# Mutating a nanobody against thioredoxin

The target is thioredoxin from Bacteroidota: MGAVPESEKIVTLTDKNYQNQIKKGVVMVDFWAEWCMPCKVMGPVLNDLAEDDNFKPTVAKLNVDHFQSVSQKFGIRGIPTIILFKDGKEVDRIVGVKPKDFLIKAANKHV

The starting nanobody, numbered sequentially along its chain, is: QVQLVESGGGLVQAGGSLRLSCAASGFTISGAYMAWYRQAPGKEREWVAAIYGPEGTTRYADSVKGRFTISRDNAKNTVYLQMNSLKPEDTAVYYCNVRFIPGSYLGPIYWGQGTQVTVSA

The predicted pose of the binder on its target:
Amino acid sequence: MGAVPESEKIVTLTDKNYQNQIKKGVVMVDFWAEWCMPCKVMGPVLNDLAEDDNFKPTVAKLNVDHFQSVSQKFGIRGIPTIILFKDGKEVDRIVGVKPKDFLIKAANKHV
Amino acid sequence: QVQLVESGGGLVQAGGSLRLSCAASGFTISGAYMAWYRQAPGKEREWVAAIYGPEGTTRYADSVKGRFTISRDNAKNTVYLQMNSLKPEDTAVYYCNVRFIPGSYLGPIYWGQGTQVTVSA
């Protein structure tokens, strides 16, 4: 079985780059960890969004174990959690697995 | 009460090896996400390696892959970090860390007091 590689358009966030990456525009950030099985369900959904030329937000991911201080700053209590940022400010928070259409509708409120 | 006690740090020449231990008490390590972090002077604490799950799944930062090995002994409730081919850049205080993961929730995090590793050129 071939694995679908992560899209090159997905931005990998770190403790050093996240503030700059969420600073402008609409950014959809997936908070995840390797041990999180539902997070694996979200991977293909986020790949589809990142590759969709009609989807305007930047798609990004942050590993909550590698960067615990960032996850704590945003009060992440469960994963997967998606935060939508607009110009550096949290405008929506989506907890749990959601289909592509749900994420598109949530993002369209802010683009 | 949750406690993590690191040991095994010290001074070693570049190319050498050290084995760190993290003795855990107050919980069973097999059910938790156990990790090593390190903090060099003037830098942020960085994730190094982790072990979790019933199979003992391991993950490593790119900077230590192939040189460091995390392991655990569930009977002794202890996590280890075998550090080989040490470089001066590995000089740091090494911290043991636990995160409890009830389902998909991010539970409390606990830290040990740390053990100093110094790698001389």
């Amino acid at each position: 079985m071939g694995a679908v590689p992560e899209s090159e358009k997905i931005v990998t966030l770190t403790d050093k780059n996240y503030q700059n990456q969420i600073k402008k525009g609409v950014v959809m950030v997936d908070f995840w960890a390797e041990w999180c099985m539902p997070c694996k369900v979200m991977g293909p959904v986020l790949n589809d969004l990142a590759e969709d030329d009609n989807f305007k937000p930047t798609v990004a991911k942050l590993n909550v174990d590698h960067f615990q201080s960032v996850s704590q700053k945003f009060g992440i209590r469960g994963i997967p959690t998606i935060i939508l940022f607009k110009d550096g400010k949290e405008v929506d928070r989506i907890v749990g697995v959601k289909p592509k259409d749900f994420l598109i509708k949530a993002a369209n409120k802010h683009v | 009460q949750v406690q993590l006690v690191e040991s095994g740090g010290g001074l070693v020449q570049a190319g050498g090896s050290l084995r760190l231990s993290c003795a855990a008490s107050g919980f069973t390590i097999s059910g938790a996400y156990m990790a090593w972090y390190r903090q060099a002077p003037g830098k942020e604490r960085e994730w190094v390696a982790a072990i979790y799950g019933p199979e003992g799944t391991t993950r490593y930062a790119d900077s230590v892959k192939g040189r460091f090995t995390i392991s655990r002994d569930n009977a002794k409730n202890t996590v280890y970090l075998q550090m080989n081919s040490l470089k001066p850049e590995d000089t740091a205080v090494y911290y043991c860390n636990v995160r409890f993961i009830p389902g998909s929730y991010l539970g409390p995090i606990y830290w040990g007091q740390g053990t100093q590793v110094t790698v001389s050129a």

All structures and binding outcomes here are computed predictions, and none has been measured.

1. The binder's Leu106, in CDR3, rests against the target's Trp35, Val64, Ile76, Arg77 and Ile79, and forms a backbone hydrogen bond with Arg77. Is L106I affinity-enhancing, affinity-reducing or neutral? Prediction: strongly affinity-reducing. The variant has no reliable docked structure, so its contacts are unknown. Isoleucine matches leucine in size and greasiness, which suggests that this patch is sensitive to shape.

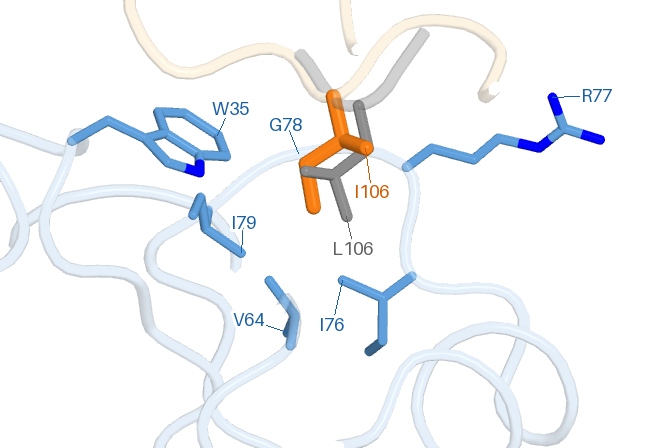
L106I beside the target's Trp35, Val64 and Ile76 to Ile79, with the old side chain gray, the new one orange and target residues blue. Throughout, dashed lines are the polar contacts of just the one model drawn; the text follows the consensus of the predictions, so the two can differ.

2. Also in CDR3, Arg99 forms a salt bridge with the target's Asp65, and Ile101 leans on its Trp35. What are R99Y and I101Y together likely to do to binding? Prediction: diminish it greatly. No dependable binding arrangement emerges. Tyrosine cannot supply the positive charge that pairs with Asp65, and two new rings may crowd the loop, but this variant cannot separate the two mutations.

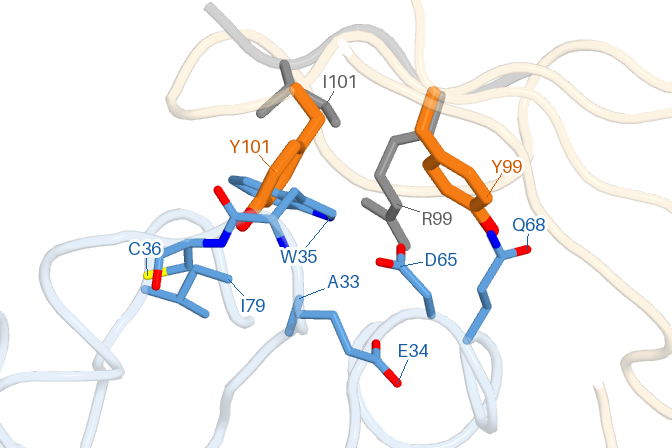
R99Y and I101Y overlaid on the baseline pose, near the target's Trp35, Asp65 and Gln68.

3. The binder's Tyr52, in CDR2, lies against the target's Glu34 and Trp35. Would Y52W make binding worse or better? Prediction: better. Tryptophan keeps the same two partners, and its larger ring system probably covers more of this target loop. Y52W joins the baseline, the best design so far, on which each new variant is built.

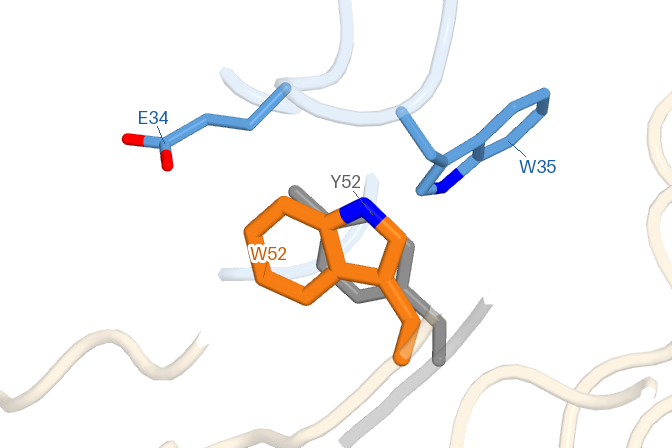
Y52W next to the target's Glu34 and Trp35.

4. Tyr33 in CDR1 touches the target's Trp35 and Asp65, while Arg59 in CDR2 sits against its Glu34. Would Y33W with R59W disrupt binding? Prediction: yes, severely. The complex cannot be modelled with confidence. The pair adds bulk and removes a positive charge beside an acidic target residue, and either could be responsible. The baseline keeps Tyr33 and Arg59.

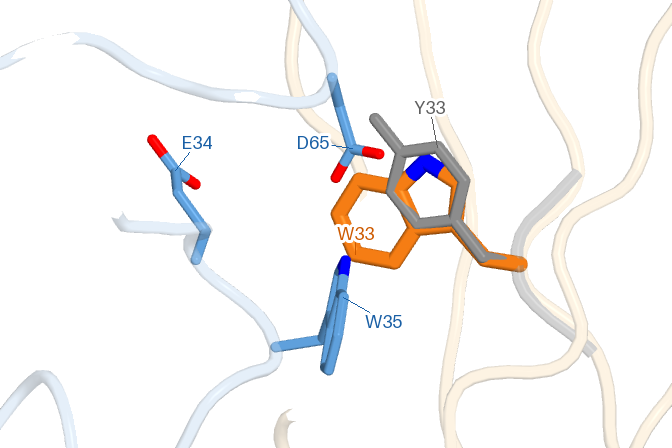
Y33W overlaid on the baseline pose, with the target's Glu34, Trp35 and Asp65.

5. Gly103 in CDR3 only grazes the target's Trp35. Which way does affinity move with G103D? Prediction: it stays about where it is. Aspartate makes the same glancing contact and gains no partner, so its charge probably faces solvent. The mutation is not carried forward.

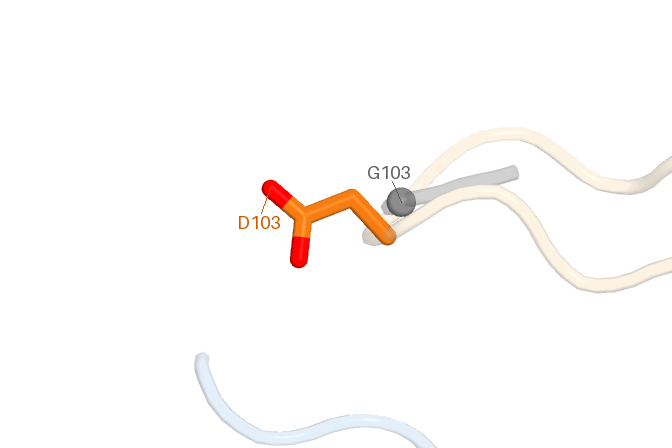
G103D, with no target residue close enough to be drawn.

6. Back in CDR3, Leu106 nestles among the target's Trp35, Val64, Ile76, Arg77 and Ile79. Would L106F tighten or loosen the grip? Prediction: loosen it considerably. Phenylalanine reaches the same five residues, but the backbone hydrogen bond to Arg77 disappears. Elsewhere, the binder's Tyr33 gains a hydrogen bond to Asp65 and its Arg99 settles against Trp35, without making up the loss. The larger ring may push the CDR3 backbone away from its partner.

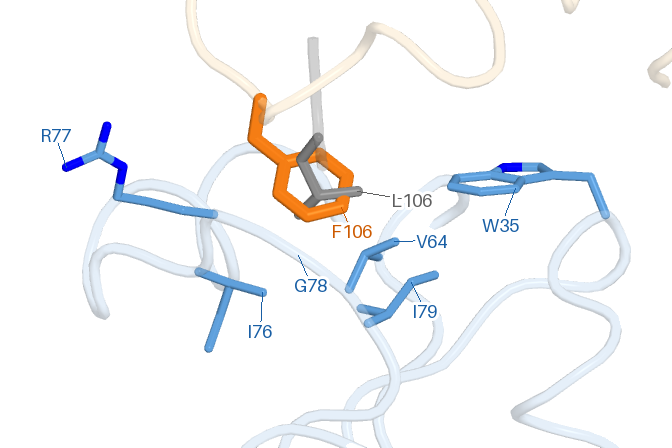
L106F among the target's Trp35, Val64 and Ile76 to Ile79, with the old binder overlaid on the new pose.

7. The same leucine, with its largely nonpolar neighbors and its backbone bond to the target's Arg77, now becomes asparagine. Does L106N enhance affinity, reduce it or leave it alone? Prediction: it reduces affinity sharply. No trustworthy complex is found. Burying an amide costs it its hydrogen bonds to water, and this greasy patch probably offers little in return. Leu106 stays.

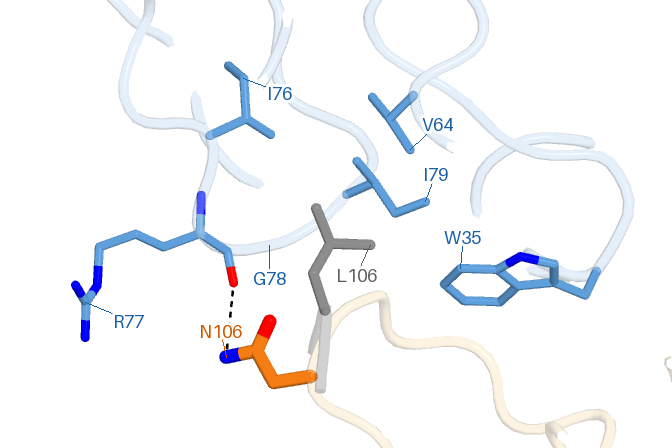
L106N with the target's Trp35, Val64 and Ile76 to Ile79.

8. In CDR3, Pro102 has no lasting contact with the target, and Tyr105 just brushes its Trp35, Arg77 and Gly78. What are P102R and Y105G likely to do to binding? Prediction: enhance it. Arg102 finds no steady partner and Gly105 keeps the same faint contacts, so the interface does not explain the gain. A change in the loop's preferred shape is possible. Both mutations enter the baseline, and neither can be credited alone.

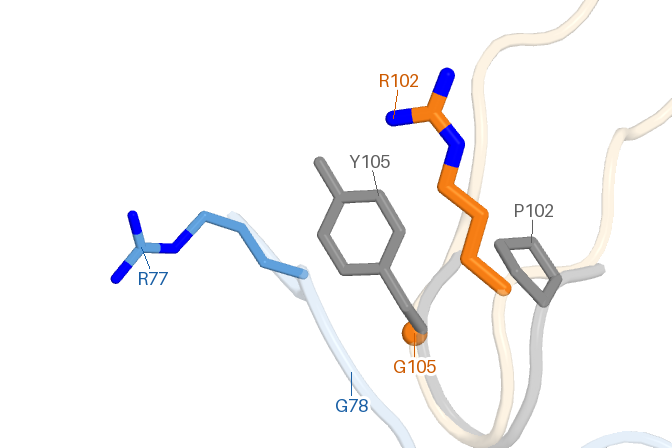
Y105G and P102R, with the target's Arg77 and Gly78.

9. The binder's Arg99 still pairs with the target's Asp65. Would R99Y by itself make binding worse or better? Prediction: much worse. The model again fails to settle on a convincing complex, this time with Ile101 untouched. Replacing the arginine is enough to do the damage, most likely because a neutral ring cannot stand in for the salt bridge.

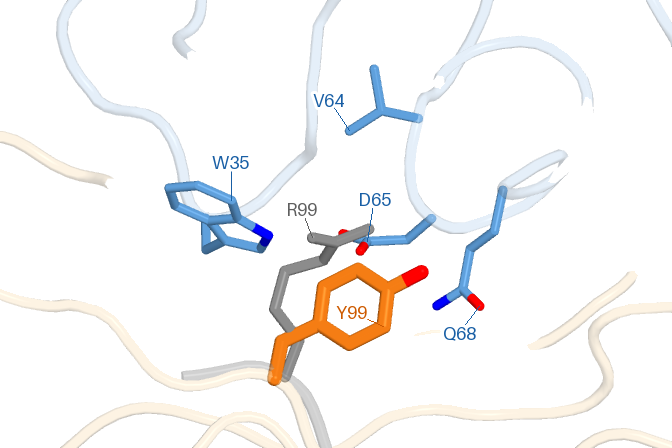
R99Y overlaid on the baseline pose, near the target's Trp35, Val64, Asp65 and Gln68.

10. The binder's Tyr33 contacts the target's Trp35 and Asp65, and its Arg99 bridges to that same aspartate. Would Y33G with R99P disrupt binding? Prediction: yes, badly. The variant has no credible docked position. Glycine gives up a packing surface, while proline removes the charge and constrains the backbone. Losing Arg99 might be sufficient, so this says little about position 33 alone.

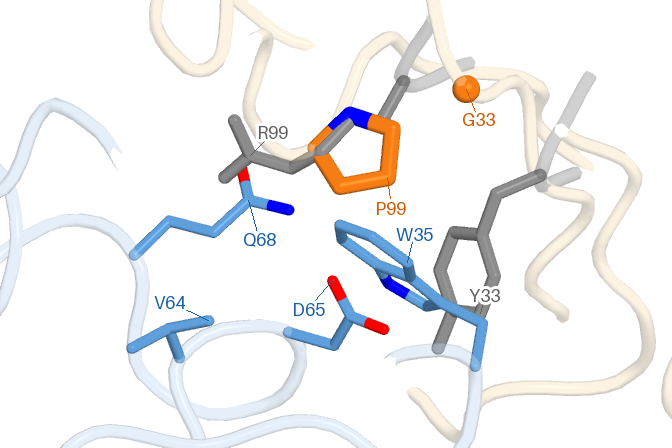
R99P and Y33G near the target's Trp35, Val64, Asp65 and Gln68.

11. Trp52 in the baseline's CDR2 covers the target's Glu34 and Trp35. In which direction does affinity move with W52I? Prediction: steeply downward. Isoleucine hardly reaches either residue. Tryptophan outperforms tyrosine here and isoleucine falls far short of tryptophan, so the position seems to need a broad aromatic surface more than greasiness alone. Trp52 is retained.

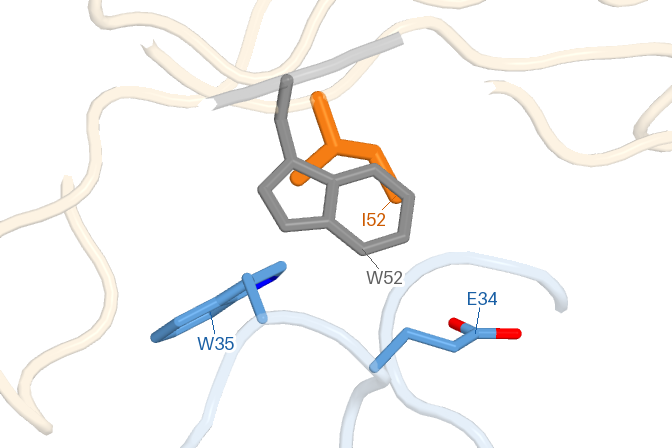
W52I beside the target's Glu34 and Trp35.

12. The binder's Tyr33 lies on the target's Trp35 and Asp65, and its Arg59 on Glu34. Would Y33H with R59W tighten or loosen the grip? Prediction: loosen it. His33 keeps both contacts and adds a hydrogen bond to Asp65, and Trp59 touches Glu34 and Trp35. However, the binder's Trp52 loses its contact with Glu34. The new tryptophan may compete with it for room, or the lost charge may matter, though the histidine could also contribute. Neither mutation is kept.

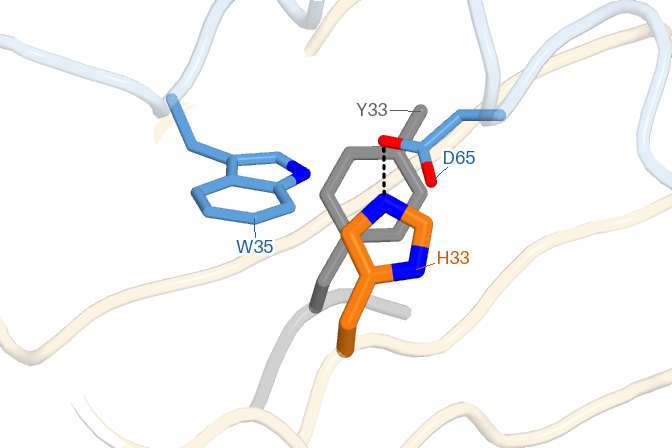
Y33H next to the target's Trp35 and Asp65.

13. Gly105 in the baseline's CDR3 skims the target's Trp35, Arg77 and Gly78. Is G105K affinity-enhancing, affinity-reducing or neutral? Prediction: roughly neutral. Lysine touches the same residues just as lightly, suggesting that the side chain points mostly away from the target. The baseline is unchanged.

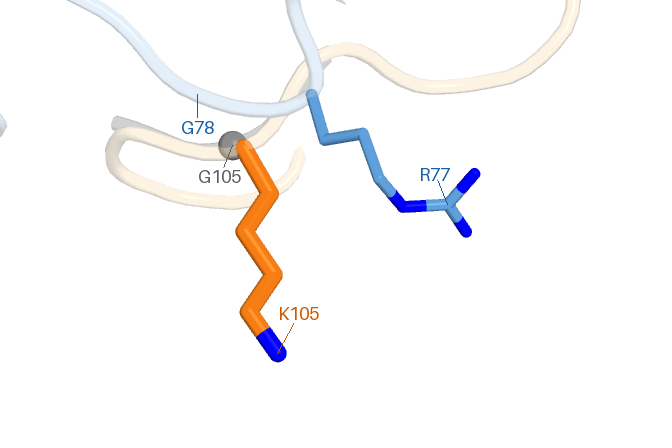
G105K near the target's Arg77 and Gly78.

14. Gly105 has only those light contacts, while Ile109, further along CDR3, rests on the target's Gln68. What are G105Y, which restores the original tyrosine, and I109T likely to do to binding? Prediction: enhance it. Tyr105 remains at the margin, Thr109 hydrogen-bonds to Gln68, and the binder's Arg59 gains a salt bridge with Glu34. A hydroxyl plausibly suits the glutamine's amide better than a hydrocarbon does, though neither mutation is tested alone. Both join the baseline.

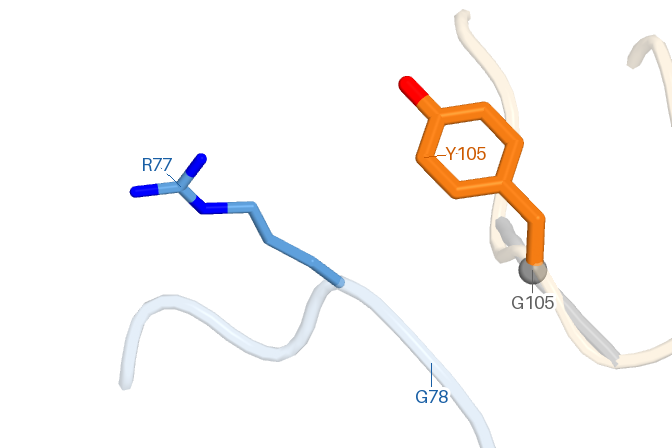
G105Y near the target's Arg77 and Gly78.

15. Asn97, at the base of the baseline's CDR3, hydrogen-bonds to the target's Gln68. Would N97S make binding worse or better? Prediction: better. Serine makes no consistent contact with the target, but the binder's Arg99 now hydrogen-bonds to Gln68. The shorter side chain may leave room for the arginine to engage Gln68 as well as Asp65. N97S is carried forward.

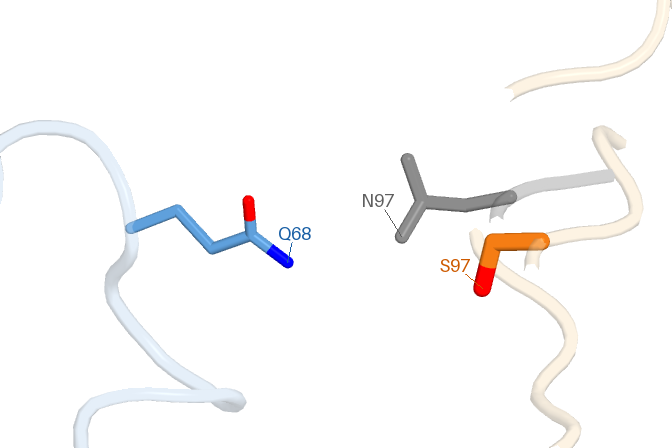
N97S with the target's Gln68.

16. The binder's Ile101 leans on the target's Trp35, and Leu106 fills the patch formed by Trp35, Val64, Ile76, Arg77 and Ile79. Would I101L with L106V disrupt binding? Prediction: no, binding looks about the same. Leu101 still touches Trp35. Val106 loses Trp35 and Ile76, picks up Gly78 and preserves the backbone bond to Arg77, while the binder's Arg99 loses its contacts with Trp35 and Gln68. Valine branches at the same carbon as isoleucine, so branching alone cannot explain the L106I result. Its smaller size, Leu101 or the changed baseline may account for the tolerance. The pair is not adopted.

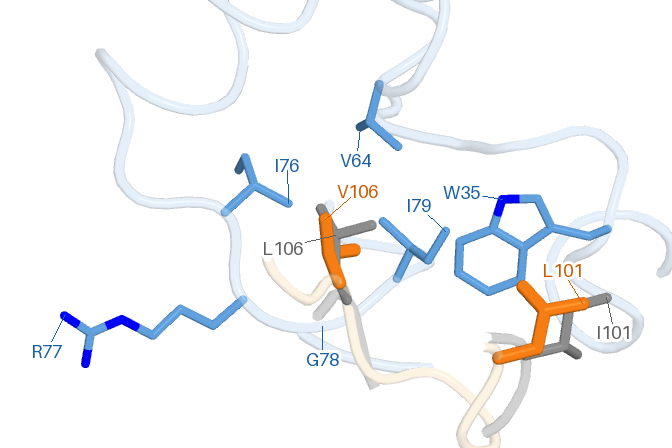
L106V and I101L with the target's Trp35, Val64 and Ile76 to Ile79.

The best design overall is variant 15, which differs from the start by Y52W, N97S, P102R and I109T. It is predicted to bind far better, with a confidently modelled interface.

Its sequence is: QVQLVESGGGLVQAGGSLRLSCAASGFTISGAYMAWYRQAPGKEREWVAAIWGPEGTTRYADSVKGRFTISRDNAKNTVYLQMNSLKPEDTAVYYCSVRFIRGSYLGPTYWGQGTQVTVSA

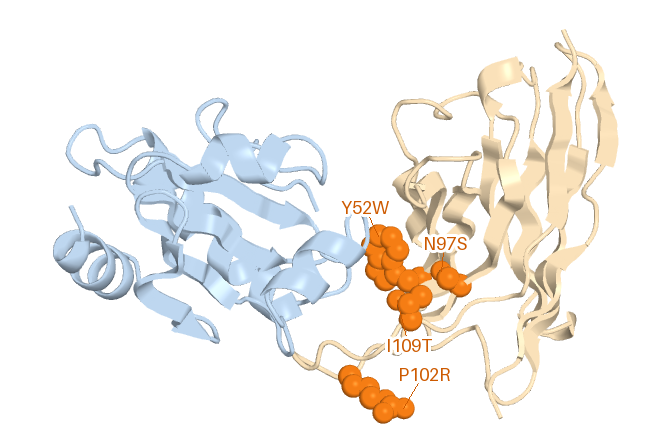
The final complex, with the target pale blue, the binder pale orange and side chains that differ from the start as orange spheres.

So what does this thioredoxin want from a binder? The predictions favor surrounding its Trp35 with packing partners: Tyr33, Trp52, Arg99, Ile101 and Leu106, with a large aromatic at position 52. The target's nonpolar patch around Val64, Ile76 and Ile79 suits leucine at 106, with the backbones of binder residues 104 and 106 hydrogen-bonded to Ile79 and Arg77. Valine is tolerated at 106 in the one combination tried.

At the target's polar residues, the predictions favor arginine at 99 for Asp65, arginine at 59 for Glu34, and hydrogen-bond partners for Gln68, namely Tyr37, Arg99 and Thr109, with a small serine at 97. The framework's Tyr37 also bonds to the Asp65 backbone and its Trp47 rests on His66, though neither is varied here. Binder positions 103 and 105 appear forgiving.

The predictions argue against replacing Arg99, shrinking Trp52 to isoleucine, putting isoleucine, phenylalanine or asparagine at 106, and combining tryptophan at 59 with tryptophan or histidine at 33.